The target was an MGMT family protein from the Bacteroidota/Chlorobiota group.

Target sequence: MENTGKQQGKSSPKFFREENFFDRVYELVGQIPFGMVSTYGSIAKALGAASSSRMVGYALTCAAGTDIPCHRVVNRFGALTGRLHFGNPNLMRQLLEAEGITFRPDGTVDMEKHLYDFLKAKKLPR

Starting minibinder: DSAIQELIRFAASRHVKARRRGINYTDEEMRPVLIFGAQLDGPIPEEELEEYYQQFLRIVEELEQ

A model of the two together, with the target as the first chain:
Amino acid sequence: MENTGKQQGKSSPKFFREENFFDRVYELVGQIPFGMVSTYGSIAKALGAASSSRMVGYALTCAAGTDIPCHRVVNRFGALTGRLHFGNPNLMRQLLEAEGITFRPDGTVDMEKHLYDFLKAKKLPR
Amino acid sequence: DSAIQELIRFAASRHVKARRRGINYTDEEMRPVLIFGAQLDGPIPEEELEEYYQQFLRIVEELEQ
């Protein structure tokens, strides 16, 4: 728990500070299984930065046009707040429905059924 | 509030760094991205959003000095 540099000997410029955060976000989003969702806050908490959920949202807007499954990230209520970044506001929901995700009448994801929690989720590696 | 302040500084820093690398987004193009991060959990009154955007612009100017 020391604030020392864990990559000692690396005199790299500061580019790793912010790129490392983005890479970590994308790695966690890539772990969300087909047919499940997670939240901006759960990703931030898994990074050890629970107050950074808004920065997670920022990072996902920068992933537009990549193979990162950004459609699997919703807000803490299950609302598809990121849908406008998919070009077609219906696409995010369509992608989730194709994965078997169900929605409540108010248009939010049925979080009791589909929420993936990085900290309590069953590990996949065997 | 404190989380939004961190978002504003983060977004401003990224914006300035992108410009120095020749990636020329306008300040106005950054407004929707900032506003999305600020409203992650629900709508925020327009006057508060405008204050956040003005803070973003001020920090961008400071970092470019």
């Amino acid at each position: 728990m020391e604030n020392t540099g864990k990559q000692q000997g690396k005199s790299s410029p500061k580019f790793f500070r912010e790129e490392n955060f983005f890479d970590r976000v994308y790695e966690l989003v890539g772990q969300i299984p087909f047919g499940m969702v997670s939240t901006y806050g759960s990703i931030a908490k898994a990074l050890g930065a629970a107050s950074s959920s808004r920065m997670v949202g920022y990072a996902l807007t920068c992933a537009a046009g990549t193979d990162i499954p950004c459609h699997r990230v919703v807000n803490r209520f299950g609302a598809l707040t990121g849908r406008l970044h998919f070009g077609n506001p219906n696409l995010m929901r369509q992608l989730l429905e194709a994965e078997g995700i169900t929605f409540r009448p108010d248009g939010t994801v049925d979080m009791e059924k589909h929420l993936y929690d990085f900290l309590k989720a069953k590990k996949l590696p065997r | 509030d404190s989380a939004i302040q961190e978002l504003i500084r983060f977004a401003a820093s990224r914006h300035v760094k992108a410009r120095r690398r020749g990636i020329n987004y306008t300040d106005e193009e950054m407004r929707p991205v900032l506003i999305f991060g600020a409203q992650l959990d629900g709508p925020i009154p327009e006057e508060e959003l405008e204050e956040y955007y003005q803070q973003f612009l001020r920090i961008v100017e400071e970092l470019e000095q």

All structures and effects on binding described here were predicted by computer, and none was measured in a laboratory.

The first mutant placed L7F and R14S in helix 1 of the starting binder, which had no reliable pose from which to read contacts. The predicted verdict was improved binding, and both substitutions were kept. F7 lay against target R54, M55 and Y58, and S14 against Y58. The aromatic ring may have covered this surface better, and losing an arginine may have relieved crowding, but the two effects could not be separated.

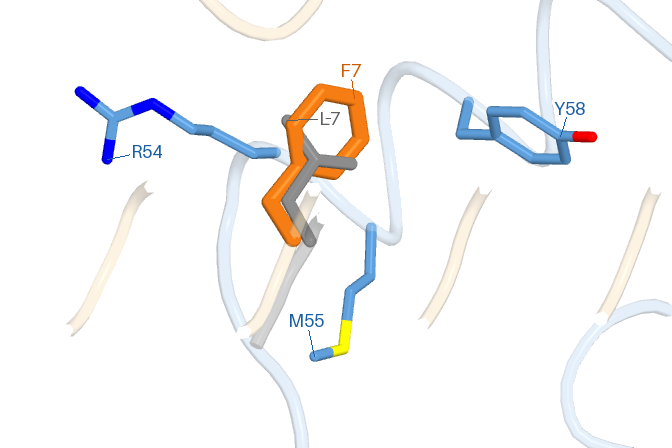
L7F beside target R54, M55 and Y58, with the old side chain gray, the new one orange and target residues blue. Dashes in these pictures mark polar contacts in a single prediction; the description keeps to bonds found in a majority of the models.

L40W and D41V changed the binder loop. L40 had touched target Y40, S53 and R54 and made a backbone hydrogen bond to N75, while D41 had formed a salt bridge with target R76. In the model, this mutant looked far worse than the best design so far. It had no dependable pose, perhaps because tryptophan was too bulky or because valine could not pair with arginine.

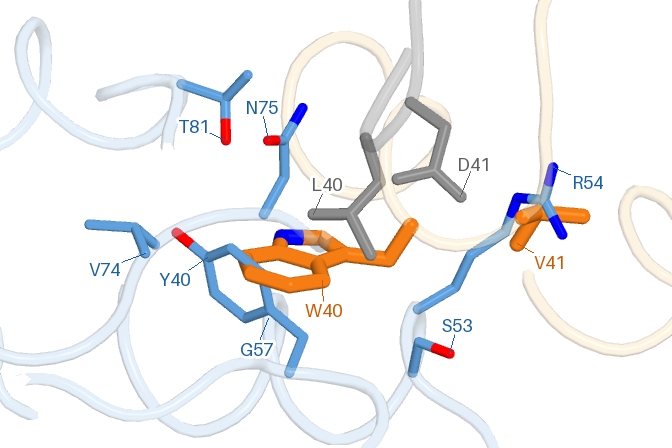
L40W and D41V laid onto the earlier pose, near target Y40, S53, R54 and N75.

A11P altered a helix 1 residue resting on target Y58, and G37Q a helix 2 residue with a backbone hydrogen bond to target R54. The pair greatly weakened predicted binding. No clear placement emerged. Proline tends to break helices, and glutamine may have needed room that glycine did not.

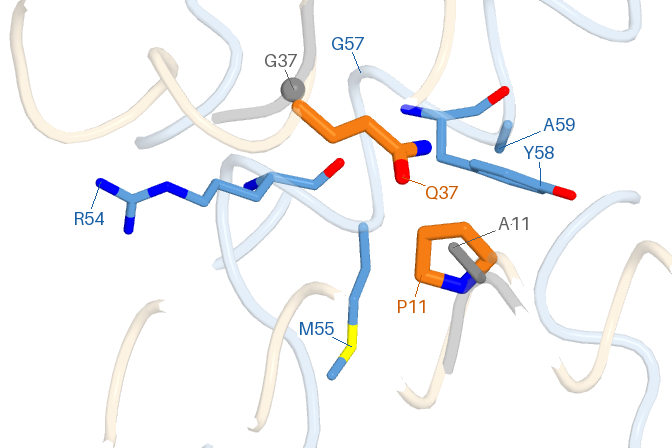
G37Q and A11P superimposed on the earlier pose, with target R54, G57 and Y58.

F10M replaced a helix 1 ring that contacted target F21, F22, M55 and Y58, while L40H replaced the loop leucine beside target Y40, S53 and R54. Once they were introduced, the modelled interaction weakened sharply. The pose became uncertain, possibly because two nonpolar contacts were disturbed together.

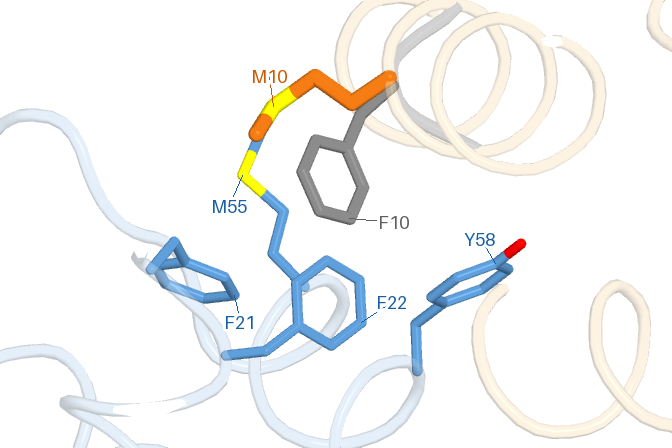
F10M laid onto the earlier pose, among target F21, F22, M55 and Y58.

E6D shortened a helix 1 residue that grazed target M55, and L40K put a charge in place of the same loop leucine. The computed verdict was greatly reduced binding. There was no trustworthy pose to inspect, although repulsion between the lysine and target R54 was a plausible cause.

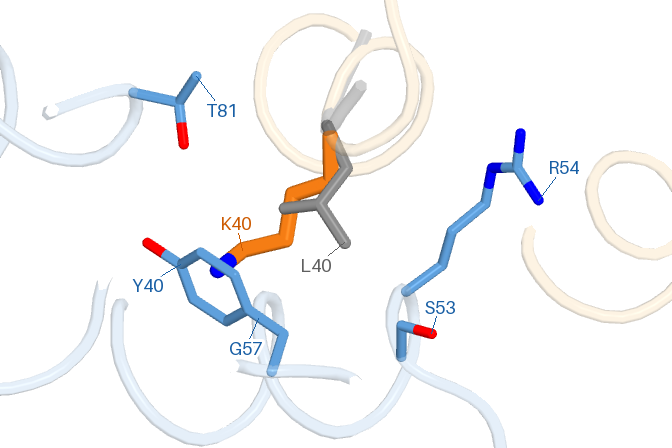
L40K superimposed on the earlier pose, near target Y40, S53 and R54.

V33K was a single substitution in helix 2, where valine had rested against target Y58 and T61. This mutant looked like a far better binder in the prediction and became the best design so far. K33 kept both contacts and added a hydrogen bond to the T61 backbone. Lysine probably suited the site because its hydrocarbon stem could pack while its amine reached a carbonyl. Elsewhere, binder S14 moved from target Y58 to F22, D41 gained a salt bridge with target R54, and the backbone hydrogen bonds from G37 and L40 were lost.

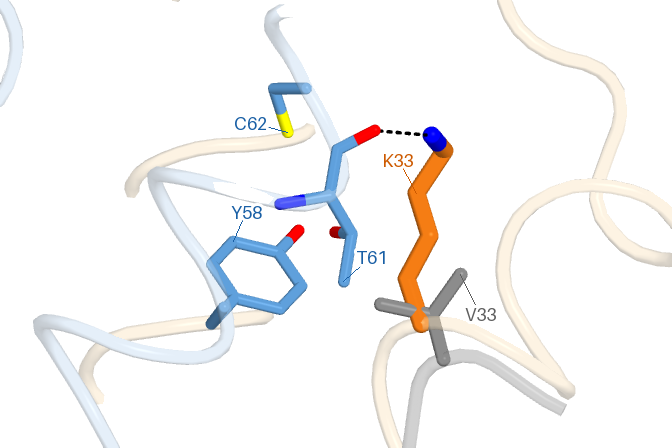
V33K with target Y58, T61 and C62.

F10Y and F36A changed two binder rings. F10 had touched target F21, F22 and M55, and F36, in helix 2, had nestled among target Y40, G57, T61, T81, G82 and H85. Together they weakened predicted binding severely. Y10 kept its neighbours, but A36 reached only H85 and the pose shifted, suggesting that the vacated space was the larger problem.

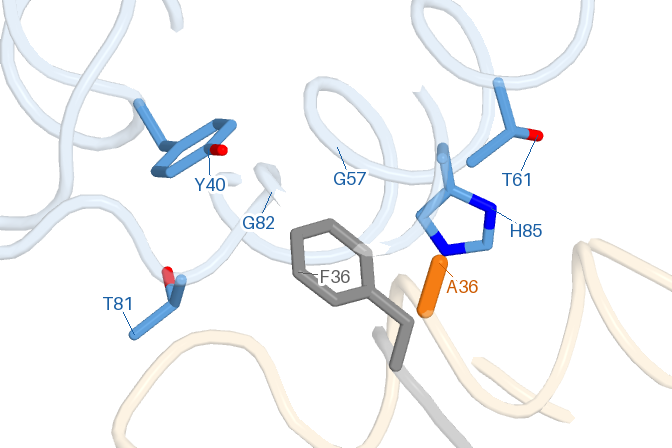
F36A among target Y40, G57, T61, T81, G82 and H85.

I4E replaced a helix 1 isoleucine that leaned on target R54. With this substitution, the modelled interaction weakened. E4 formed a salt bridge with R54, but that arginine lost its salt bridge with binder D41 and its backbone hydrogen bond with binder A38. The new charge pair apparently competed with existing interactions.

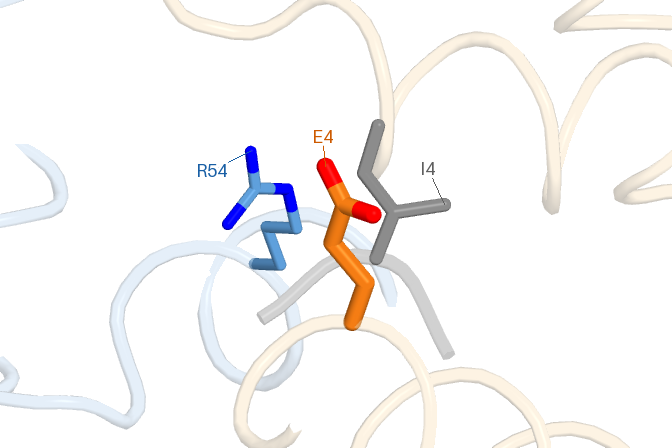
I4E beside target R54.

H15W, in helix 1, came with G37E. H15 had only brushed target Y58, and G37 had only brushed target R54. The predicted verdict was much poorer binding. W15 stayed marginal, whereas E37 pressed on target G57 and Y58 and made a backbone hydrogen bond to R54. The pose shifted, and binder I4, K33 and F36 lost contacts, as though glutamate had wedged the surfaces apart.

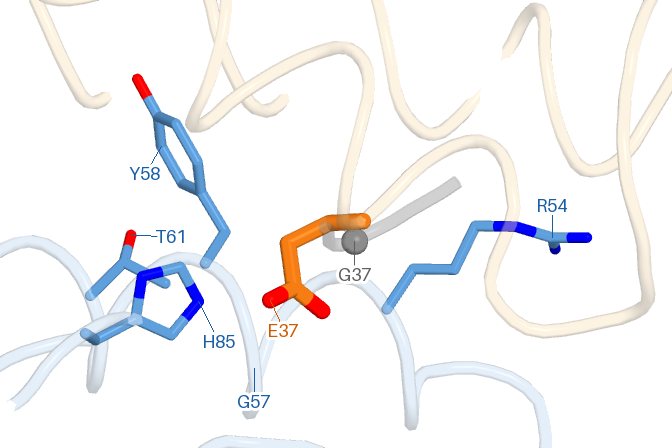
G37E with target R54, G57, Y58, T61 and H85.

F7L restored the starting leucine where the ring had covered target R54, M55 and Y58, and L40R changed the loop contact with target Y40 and R54. The mutant was predicted to bind far worse than the best design so far. It could not be placed reliably. Reduced packing and a positive charge near target R54 could both have contributed.

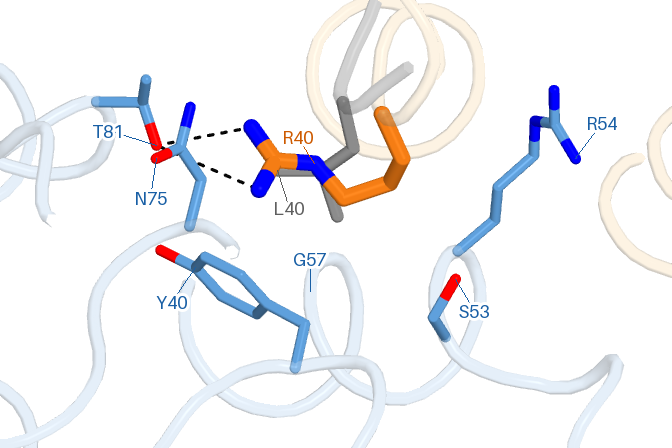
L40R laid onto the earlier pose, near target Y40, S53 and R54.

P32D changed a helix 2 proline that skimmed target H85, and L40V shortened the leucine lying on target Y40 and R54. The pair improved predicted binding and was carried forward. D32 remained peripheral, while V40 touched target Y40, S53 and R54. Binder D41 gained a hydrogen bond to S53, K33 switched its bond from the backbone of target T61 to the side chain, and binder M30 left target Y58. A compact nonpolar residue may have seated the loop better, although neither substitution was tested alone.

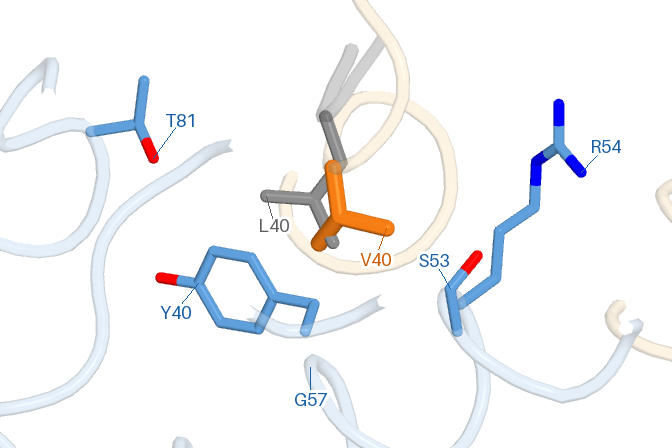
L40V with target Y40, S53, R54, G57 and T81.

A11F and G37E enlarged two small binder residues, the alanine against target Y58 and the glycine lightly touching target R54 and Y58. Once both were in place, the computed interaction weakened greatly. F11 and E37 each contacted Y58, and E37 hydrogen bonded to its backbone and to target T61. However, binder F7, F10 and S14 lost contact with target Y58, F21 and F22, respectively. The added bulk seemed to cost helix 1 its fit.

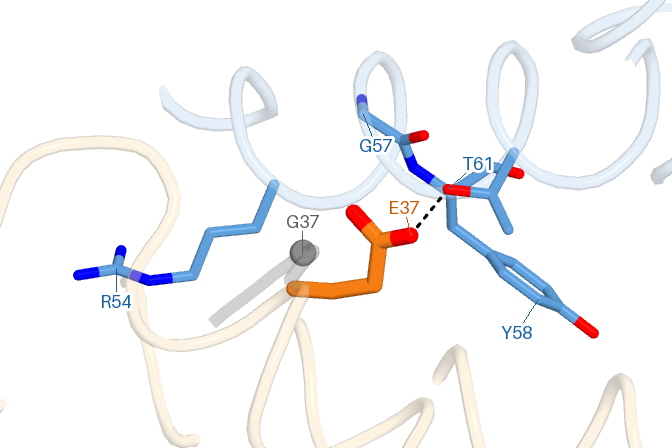
G37E beside target R54, G57, Y58 and T61.

F36Q replaced the ring enclosed by target Y40, G57, T61, T81, G82 and H85, and V40R replaced the valine on target Y40, S53 and R54. The modelled verdict was a large loss of binding. Q36 touched target T61, L84 and H85, and Q36 and R40 hydrogen bonded to the target backbone at H85 and T81, respectively. These bonds probably could not repay the lost aromatic packing or the cost of placing a charge there.

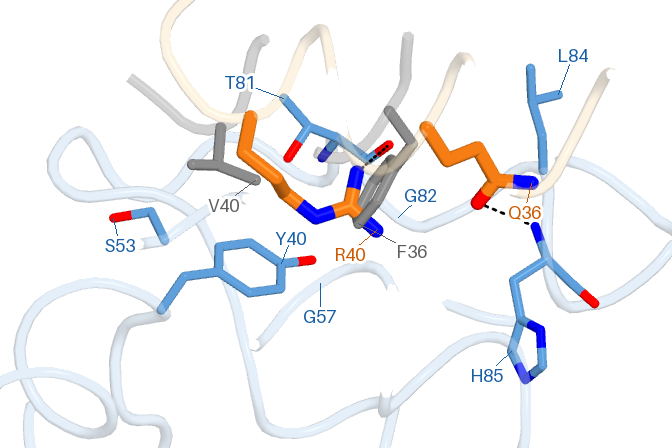
V40R and F36Q with target Y40, S53, T81, L84 and H85.

H15V and R20S in helix 1 accompanied L34F in helix 2. H15 and L34 had grazed target Y58, and R20 had no consistent partner. This mutant looked like a better binder in the model and became the best design so far. The new residues remained just as peripheral, so their own contacts did not explain the gain. Elsewhere, binder S14 regained target Y58, and the K33 hydrogen bond returned to the backbone of target T61.

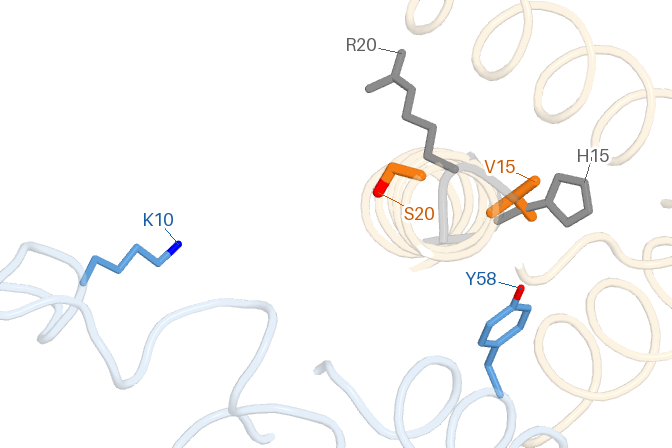
H15V and R20S with target K10 and Y58.

A11F was next paired with D32H, changing the alanine on target Y58 and the aspartate at the edge of target H85. The combination weakened predicted binding. H32 only skimmed target L84 and H85. F11 contacted Y58 while binder F7 lost it, as in the other A11F mutant, suggesting that the rings competed for space. New hydrogen bonds from binder E6 to target S51, and from binder S14 and Y25 to Y58, apparently did not compensate.

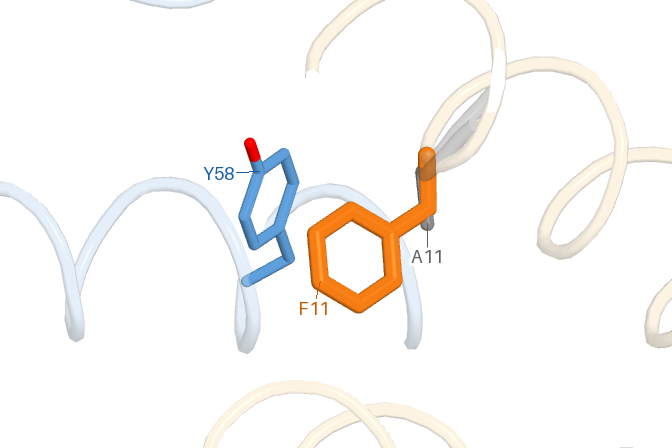
A11F beside target Y58.

I4N, F10Y and A11L all fell in helix 1. I4 had touched target R54, F10 had spanned target E18, F21, F22, M55 and Y58, and A11 had met Y58. With all three introduced, the predicted interaction became far weaker. No convincing pose remained, so added polarity at positions 4 and 10 could not be distinguished from crowding at 11 as the cause.

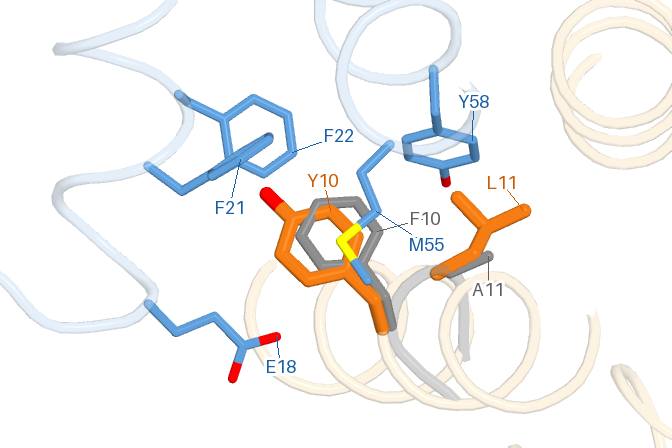
F10Y and A11L laid onto the earlier pose, with target E18, F21, F22, M55 and Y58.

R21P changed a helix 1 residue with no lasting target contact, and K33I replaced the lysine that lay on target Y58 and T61 and bonded to the T61 backbone. The computed verdict was greatly reduced binding. P21 touched target K14, and I33 kept the packing but lacked the hydrogen bond. That agreed with the V33K result, although proline may also have distorted the helix.

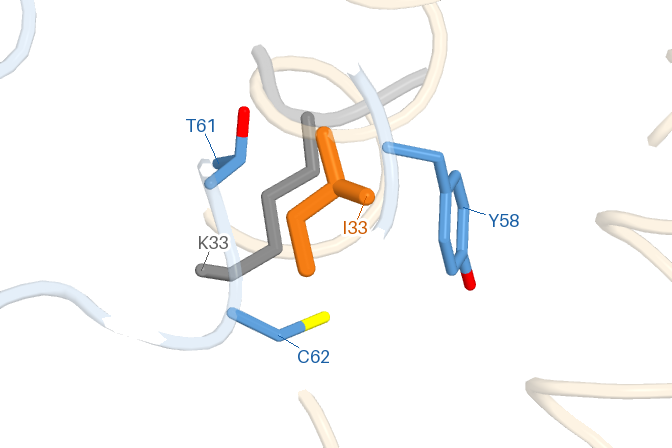
K33I with target Y58, T61 and C62.

The best design overall carried L7F, R14S, H15V, R20S, P32D, V33K, L34F and L40V. It had a confidently modelled interface and was predicted to bind far better than the start.

Final sequence: DSAIQEFIRFAASSVVKARSRGINYTDEEMRDKFIFGAQVDGPIPEEELEEYYQQFLRIVEELEQ

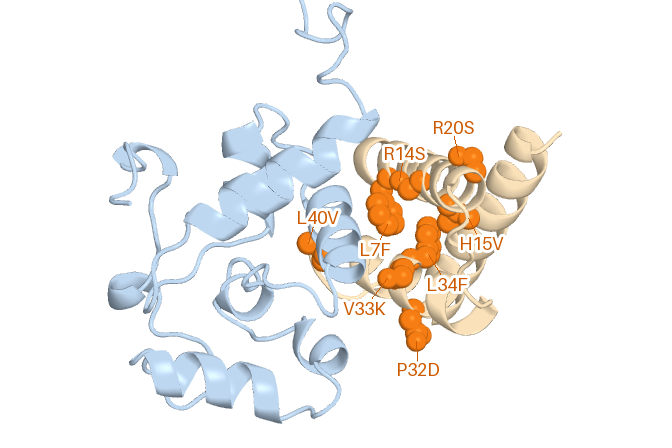
The final complex, with the target pale blue, the binder pale orange and side chains that differ from the start as orange spheres.

Against this target, the predictions favored phenylalanines at binder positions 7, 10 and 36: F7 on target R54, M55 and Y58, F10 reaching target F21 and F22, and F36 between target Y40, T61 and H85. The clearest single gain came from lysine at 33, which combined packing with a hydrogen bond to the target backbone. Around target R54, the preferred arrangement was a nonpolar I4, a compact V40 and an acidic D41, while binder K17 paired with target E18.

The predictions also favored keeping binder positions 11 and 37 small. Mutants fared worse when they carried bulky aromatic or basic residues at 40, a competing acid at 4, or new prolines in helix 1, although most of that evidence came from combined substitutions. Extra polar bonds did not improve modelled binding when they came at the expense of the aromatic contacts.